The target is a SUKH-3 domain-containing protein from Actinomycetes. Its binding site spans helices and a connecting loop near the N-terminus, together with nearby residues from later in the chain, and mixes hydrophobic side chains, charged groups and exposed backbone.

Target sequence: MRGPWRMRFAEAGLIMHEAAERFLAEFGGLYVNVHGPGISVARTPFEFDPELLIGEEDRFTAWSEEIGRHIFPLGELDEGRHDLGIDEFSEIYLVDRWAATFGRMPQAMENLVLGVKPRRLTG

Starting binder, a 113-residue nanobody (VHH): QVQLQESGGGLVQAGGSLRLSCAASGNILSTYGTGWYRQAPGKEREFVAAIYSNGSTIYADSVKGRFTISRDNAKNTVYLQMNSLKPEDTAVYYCASNSKIYWGQGTQVTVSS

Backbone model:
């Protein structure tokens, strides 16, 4: 029997915090198919489905430790080129071999939709 | 800053019961999900059960029907009720919130045959 993504992430130590619970209750399963010029970067599609990030758990635990926040997997940006995560303060992150912030909700959602370049984290 | 303290472990006969407690400093259990993990000698740490801030729960297959996780928000404490214990449940049990950063010190559970 296939387990839900909740079990896979919990096995890696990634247990949903309240901000992730609220976000996914409202936006889980949403696919936003935007394209074209944005405010500072091209608008690209994004999708909120933590199942897409099964297998990426170590990336999230490592960045959580590095940043000092509890970053939980949310979904993908740009057809899987980048991962998206959320911390306990509802801050939304681009997560890759590097990390960047879109800011806190609700502004982070506007930045994703309108094509605002996230701020790269320098530590 | 975040401190988690496990208690309630001990020696028990197979088929017996124990209740573990995870007490947190501050009021963090309502914001962060809480999980129980265990590590037996010579084995990797494994997930046992979790309770989310909204009260929903998940369990590893190996403990479903025997273990129950619960939370008392007034006492800022999460419990793991372990029934029908087996020798293979022998391990150090840890509670943790949301990420590896906030592990407790652990409590030993030993189940004799």
């Amino acid at each position: 029997m296939r387990g839900p993504w909740r079990m896979r992430f919990a096995e890696a130590g990634l247990i949903m915090h309240e901000a992730a619970e609220r976000f996914l209750a409202e936006f889980g399963g949403l696919y936003v198919n935007v394209h074209g010029p944005g405010i500072s970067v091209a608008r690209t599609p994004f999708e909120f489905d933590p199942e897409l990030l099964i297998g990426e758990e170590d990336r999230f635990t490592a960045w959580s430790e590095e940043i000092g926040r509890h970053i939980f997997p949310l979904g993908e940006l740009d057809e899987g080129r980048h991962d998206l995560g959320i911390d306990e303060f509802s801050e939304i992150y681009l997560v890759d071999r590097w990390a960047a912030t879109f800011g806190r909700m609700p502004q982070a959602m506007e930045n994703l939709v309108l094509g605002v370049k996230p701020r790269r984290l320098t530590g | 800053q975040v401190q988690l303290q496990e208690s309630g472990g001990g020696l028990v006969q197979a088929g017996g019961s124990l209740r573990l407690s995870c007490a947190a400093s501050g009021n963090i259990l309502s914001t962060y999900g809480t999980g129980w993990y265990r590590q037996a000698p010579g084995k990797e740490r494994e997930f046992v059960a979790a309770i989310y801030s909204n009260g929903s729960t998940i369990y590893a297959d190996s403990v479903k029907g025997r273990f129950t996780i619960s939370r008392d928000n007034a006492k800022n404490t999460v419990y793991l009720q372990m029934n029908s214990l087996k020798p293979e449940d022998t391990a150090v049990y840890y509670c943790a919130s949301n990420s590896k950063i906030y592990w407790g010190q652990g409590t030993q559970v030993t189940v004799s045959s």

All structures and binding outcomes described here were computed by a predictive model, not measured. Residues are numbered sequentially along each chain, without an antibody numbering scheme. Each candidate was made from and compared with the current lead, initially the starting binder.

## Candidate 1: T31L, Y52V, N54R

In the binder, Thr31 (CDR1) formed a backbone hydrogen bond with target Glu18. In CDR2, Tyr52 lay against target Arg6, Ile15 and Met16, and the Asn54 backbone bonded to target Glu21. The triple mutant was far less likely to bind, by the model.

Leu31 lost the bond, and Val52 reached only target Glu21. Arg54 formed a salt bridge with target Glu18 but approached the like-charged Arg22. Lost aromatic packing may have contributed, although no mutation was isolated.

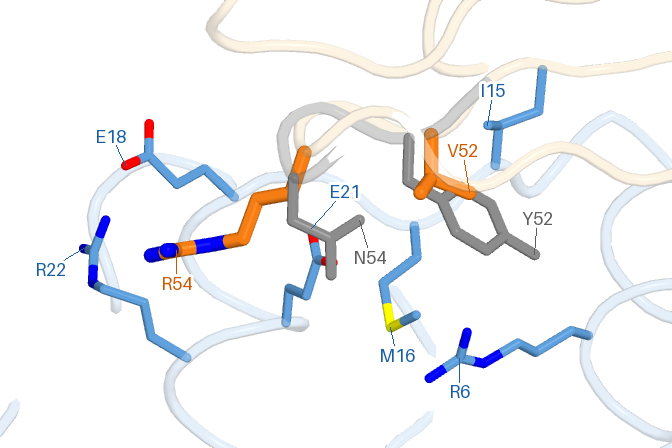
Y52V and N54R, with old side chains in gray, new ones in orange, and target Arg6, Ile15, Met16, Glu18, Glu21 and Arg22 in blue. The close-ups each come from a single predicted structure, whose polar contacts are dashed; the description keeps to bonds found in a majority of the models.

## Candidate 2: I58V

Binder Ile58 in CDR2 rested against target Arg6 and Met7. Shortening it to valine made the modelled interaction much weaker. Val58 lost both contacts and only grazed target Ala10, suggesting that isoleucine's extra carbon was needed to pack against this helix.

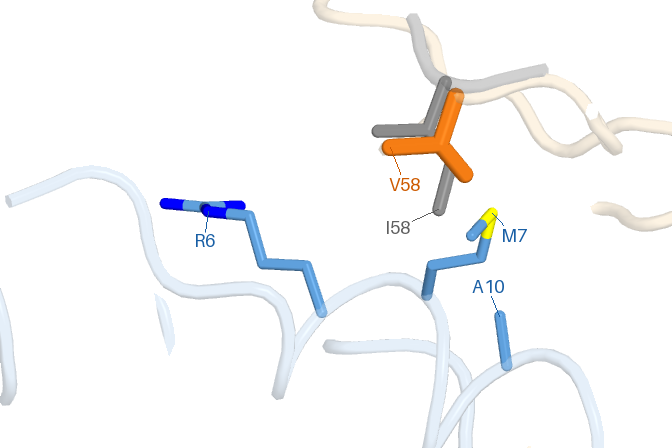
I58V beside target Arg6, Met7 and Ala10.

## Candidate 3: N54Y, A96I, S99A

Binder Asn54 bonded to target Glu21, while in CDR3 Ala96 brushed target Ile15 and Ser99 paired backbones with target Gly13. Together, the mutations were expected to hurt. Tyr54 still touched Glu21 but lost the hydrogen bond, Ile96 added little contact, and Ala99 kept its pairing. The lost bond is a possible cause, but the effects could not be separated.

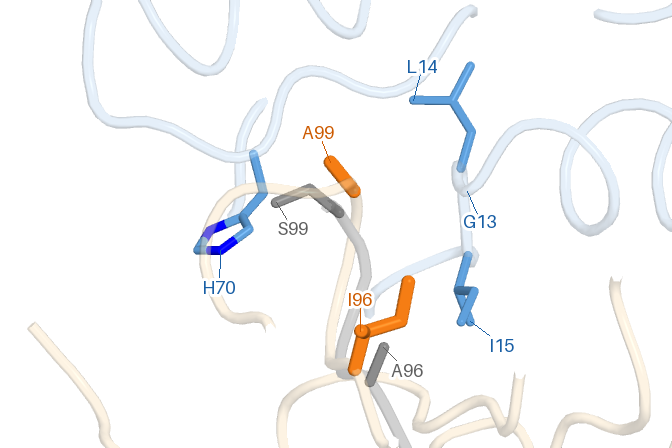
S99A and A96I near target Gly13, Leu14, Ile15 and His70.

## Candidate 4: T31G

Binder Thr31 met target Glu18 backbone to backbone. Removing its side chain left predicted binding about the same, and the mutation was not kept. Gly31 made the same bond, which apparently did not require threonine.

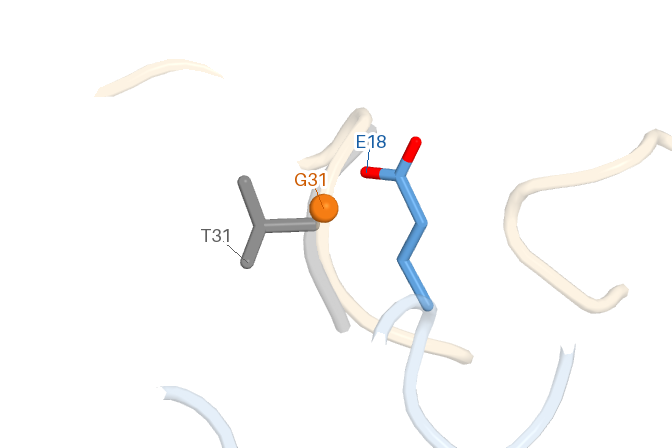
T31G beside target Glu18.

## Candidate 5: S97D

Binder Ser97 in CDR3 made only slight contact with target His70. With aspartate, the modelled interaction got weaker. Asp97 did gain a hydrogen bond to His70, but this may not have repaid the cost of stripping water from a charged group.

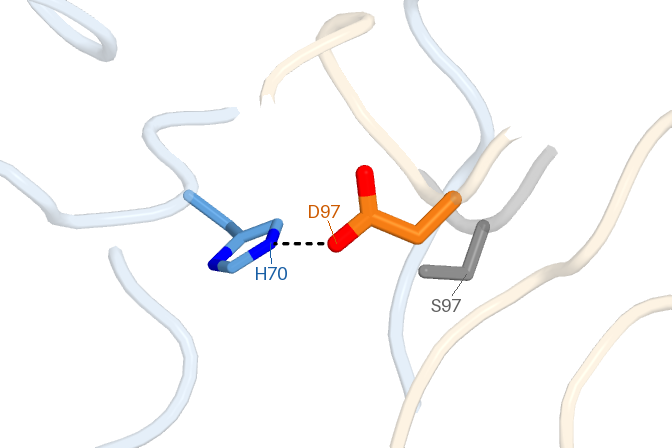
S97D beside target His70.

## Candidate 6: N98E

Binder Asn98 in CDR3 paired backbones with target Ile15 and touched His17 and His70. The glutamate variant was less likely to bind, by the model. Glu98 contacted all three residues but lost the hydrogen bond, perhaps because its longer side chain displaced the backbone.

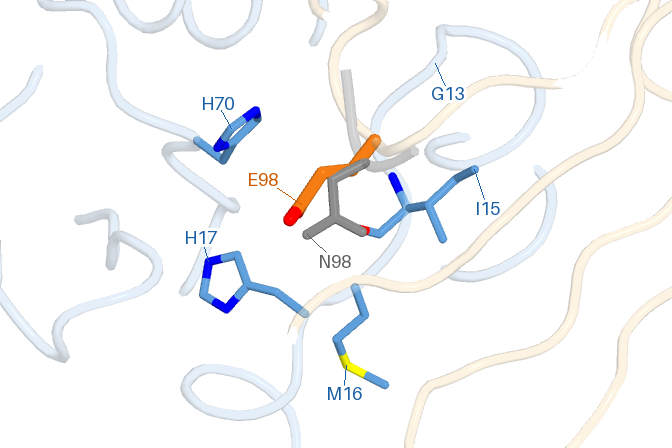
N98E among target Gly13, Ile15, Met16, His17 and His70.

## Candidate 7: G33Y, G35F, S97W

Binder Gly33 in CDR1 skimmed target Ile15, Met16 and His17, while binder Gly35 and Ser97 brushed target Ile15 and His70, respectively. The three aromatic replacements were expected to hurt greatly. The model could not place the binder reliably, so no new contacts could be assigned. The rings probably overfilled a closely fitting surface.

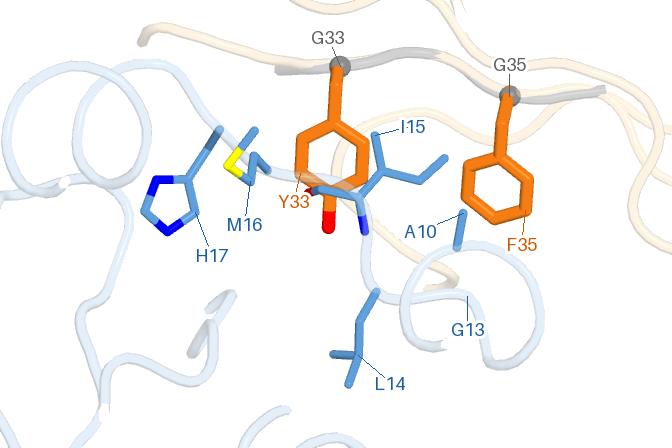
G33Y and G35F in superimposed models, with target Ala10 and Gly13 through His17.

## Candidate 8: Y102H

Binder Tyr102 in CDR3 leaned on target His70. Histidine made the modelled interaction stronger, and this candidate became the current lead. His102 had no consistent target contact, while binder Asn98 gained packing against target Ile15. The benefit may therefore have been indirect, through a resettling of CDR3.

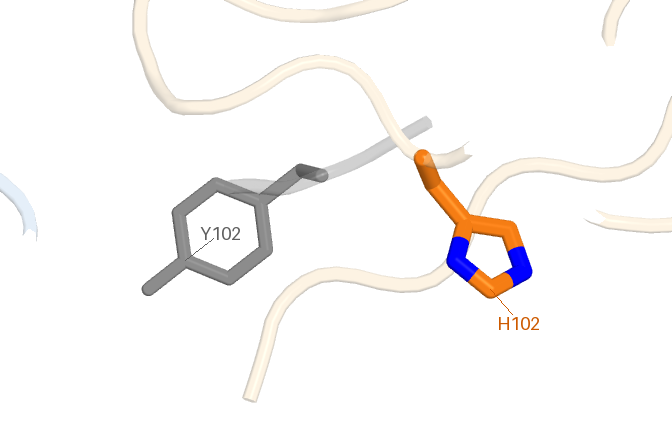
Y102H in superimposed models, with no target residue close enough to draw.

## Candidate 9: I101S

Binder Ile101 in CDR3 had originally touched target Glu65 but lacked a stable contact in the current lead. The serine variant was more likely to bind, by the model, and was carried forward.

Ser101 hydrogen-bonded to Glu65, and a small hydroxyl plausibly suited this acidic neighbor better than a hydrocarbon did. Binder Ser99 also regained its backbone pairing with target Gly13, although binder Asn98 lost its bond and packing with target Ile15.

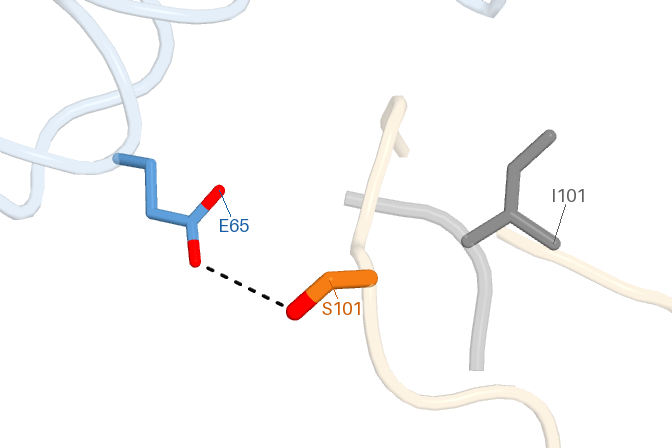
I101S in superimposed models, beside target Glu65.

## Candidate 10: N54D

Binder Asn54 touched target Glu21 and bonded to it through the backbone. On its own, aspartate was expected to hurt. Asp54 kept both contacts but put a negative charge beside Glu21, a repulsion that apparently went uncompensated.

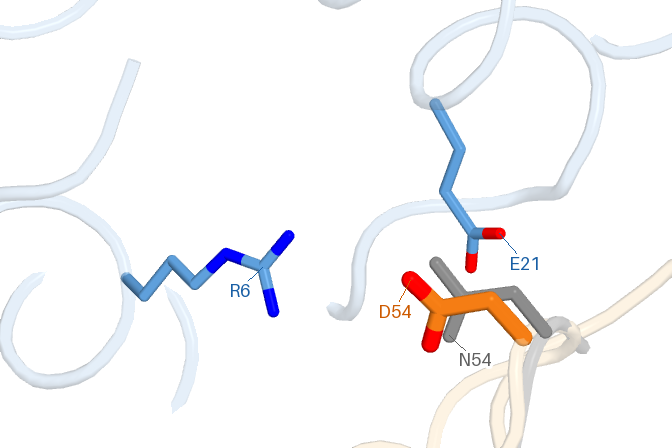
N54D near target Arg6 and Glu21.

## Candidate 11: Y52F

In the current lead, Tyr52 covered target Ile15 and Met16. Removing its hydroxyl left the design far less likely to bind, by the model. No reliable binding arrangement emerged. Tyr52 had shown no hydrogen bond to the target, so its contacts did not explain the loss.

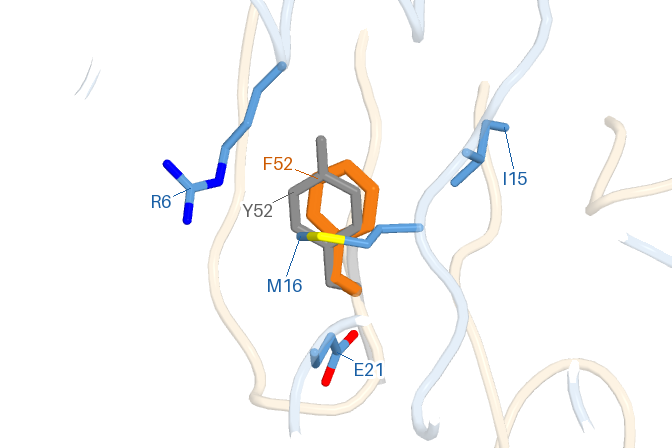
Y52F in superimposed models, with target Arg6, Ile15, Met16 and Glu21.

## Candidate 12: Y52W

Binder Tyr52, lying over target Ile15 and Met16, was enlarged to tryptophan. The modelled interaction weakened sharply. Trp52 touched target Arg6 and Met16 but no longer Ile15, suggesting that the larger ring sat poorly on this hydrophobic patch.

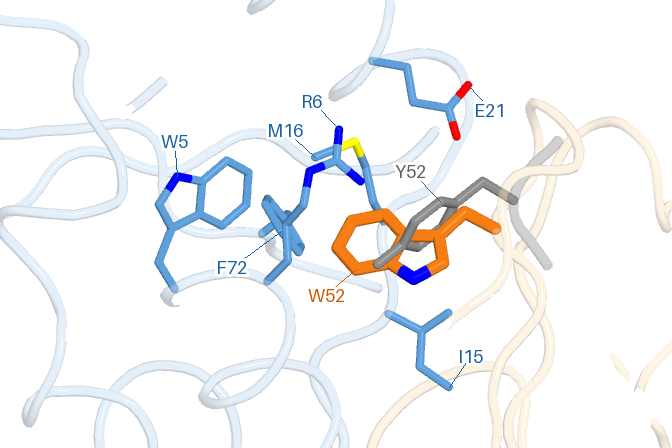
Y52W among target Trp5, Arg6, Ile15, Met16, Glu21 and Phe72.

## Candidate 13: Y59L

Binder Tyr59 in CDR2 only grazed target Met7. Leucine made little difference to predicted binding and was not retained. Its contact with Met7 was equally marginal, consistent with a peripheral position.

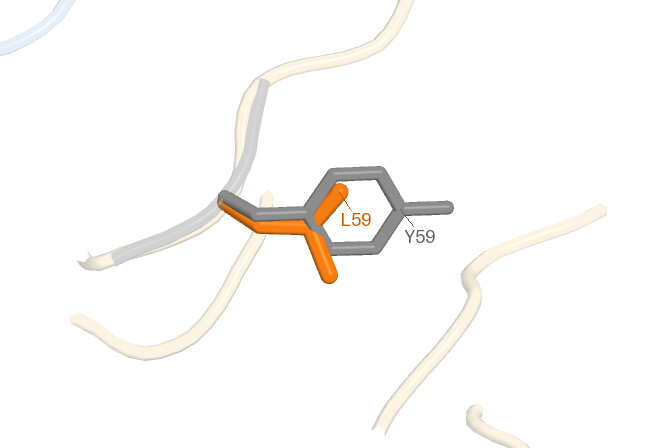
Y59L, with no target residue close enough to draw.

## Candidate 14: Y32D, Y52F, I58L

Binder Tyr32 in CDR1 lay against target His70 and Glu88, hydrogen-bonding to the latter. Tyr52 covered target Ile15 and Met16, and binder Ile58 met target Arg6 and Met7. The combination was expected to hurt severely.

Phe52 kept the ring's contacts and added Arg6, but Leu58 held only Met7, and Asp32 merely brushed target His17. Losing the ring at position 32 may have mattered, though Y52F alone had also fared badly.

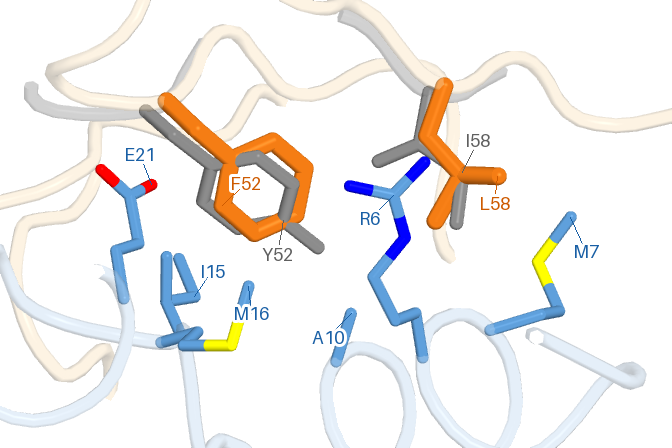
Y52F and I58L with target Arg6, Met7, Ala10, Ile15, Met16 and Glu21.

## Candidate 15: Y52F, S53A, N54D

Three consecutive CDR2 residues changed. Tyr52 had covered target Ile15 and Met16, binder Ser53 had touched target Glu18, and the backbones of Ser53 and Asn54 had bonded to target Glu21. The modelled interaction got stronger, making this the current lead, even though Y52F and N54D had each been unfavorable alone.

Phe52 packed against target Arg6, Ile15 and Met16, and Ala53 preserved serine's contacts. Asp54 remained beside Glu21 but gained a salt bridge with target Arg2, while binder Ser56 gained a hydrogen bond to target Arg6. Alanine may have let the loop settle so that the salt bridge offset the repulsion, but S53A was not tested alone.

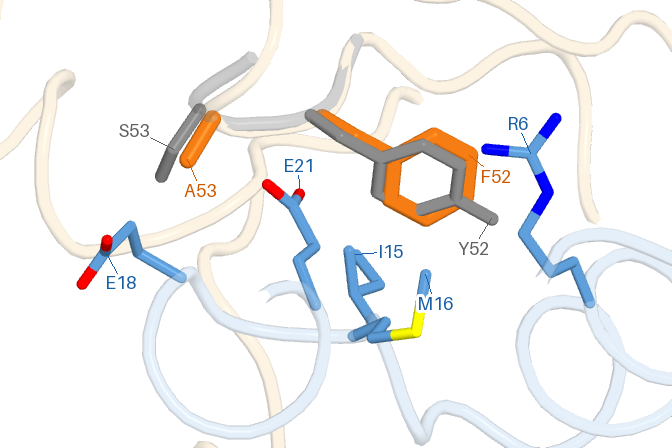
Y52F and S53A with target Arg6, Ile15, Met16, Glu18 and Glu21.

## Candidate 16: Y32F

Binder Tyr32 contacted target His70 and hydrogen-bonded to Glu88. The phenylalanine variant was about as likely to bind, by the model, and was not adopted. Phe32 lost the bond but touched target His17, His70 and Glu88, suggesting that the ring mattered more than the hydroxyl.

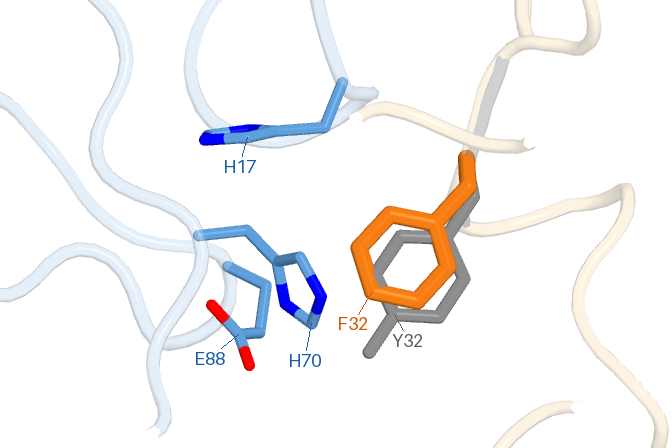
Y32F among target His17, His70 and Glu88.

## Candidate 17: G35P

Binder Gly35 lay just within reach of target Ile15. Proline left the modelled interaction essentially unchanged, so glycine stayed. Pro35 packed against Ile15 while binder Tyr37 ceased to, apparently trading one contact for another.

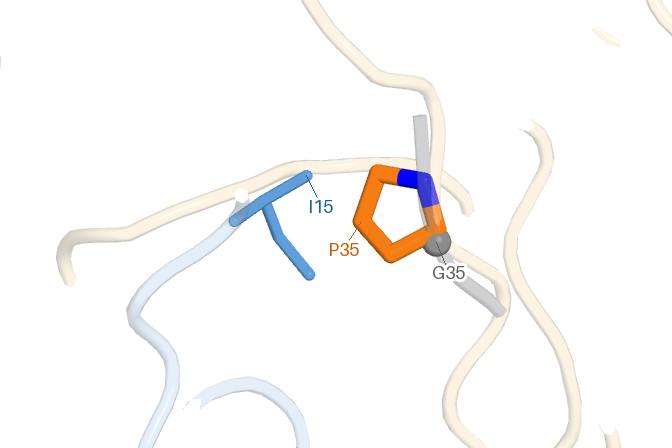
G35P beside target Ile15.

## Candidate 18: G33N

Binder Gly33 skimmed target Ile15, Met16 and His17. Asparagine was expected to hurt substantially. Asn33 bonded to the Met16 backbone, but binder Thr31 and Ala53 lost their bonds to target Glu18 and Glu21, and binder Phe52 lost contact with Met16. As with tyrosine in candidate 7, a side chain here probably pushed the surfaces apart.

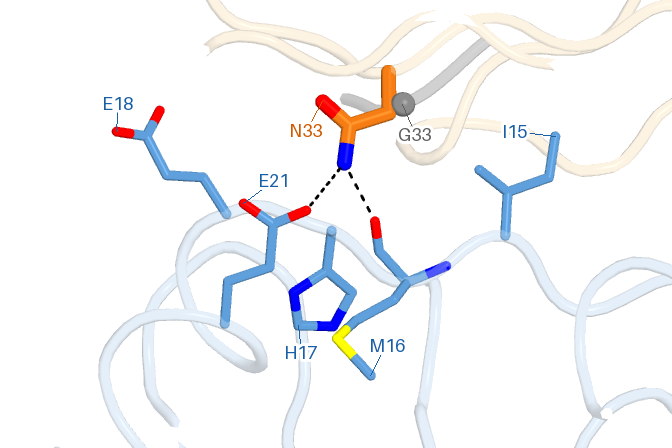
G33N with target Ile15, Met16, His17, Glu18 and Glu21.

## The resulting design and the target's preferences

Candidate 15 was the best overall, carrying Y52F, S53A, N54D, I101S and Y102H. By the model, it was far more likely to bind than the starting nanobody, and its interface was predicted with confidence.

Final sequence: QVQLQESGGGLVQAGGSLRLSCAASGNILSTYGTGWYRQAPGKEREFVAAIFADGSTIYADSVKGRFTISRDNAKNTVYLQMNSLKPEDTAVYYCASNSKSHWGQGTQVTVSS

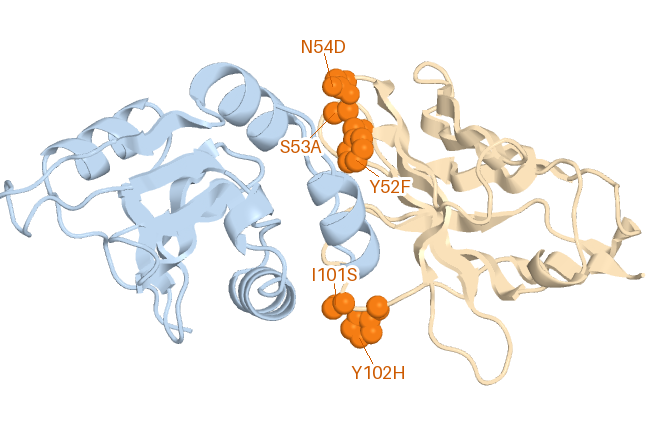
The final complex, with the target in pale blue, the binder in pale orange, and side chains that differ from the start as orange spheres.

The predictions favor hydrophobic coverage of the target surface around Met7, Ala10, Ile15 and Met16. On the binder, this came from Phe52, Ile58 and the framework residues Tyr37 and Phe47, the last two of which were never varied. Hydrogen bonds surrounded this patch, linking binder Thr31 to target Glu18, binder Ala53 and Asp54 to target Glu21, binder Asn98 to target Ile15, and binder Ser99 to target Ser64.

They also favor tyrosine or phenylalanine at binder position 32, glycine at 33, and Phe52, Ala53 and Asp54 as a set, with the aspartate reaching target Arg2. Smaller polar residues were preferred at binder positions 101 and 102, although neither held a steady contact in the final model. The predictions argue against added bulk at 33, valine or tryptophan at 52, a shorter side chain at 58, and acidic residues at 97 or 98.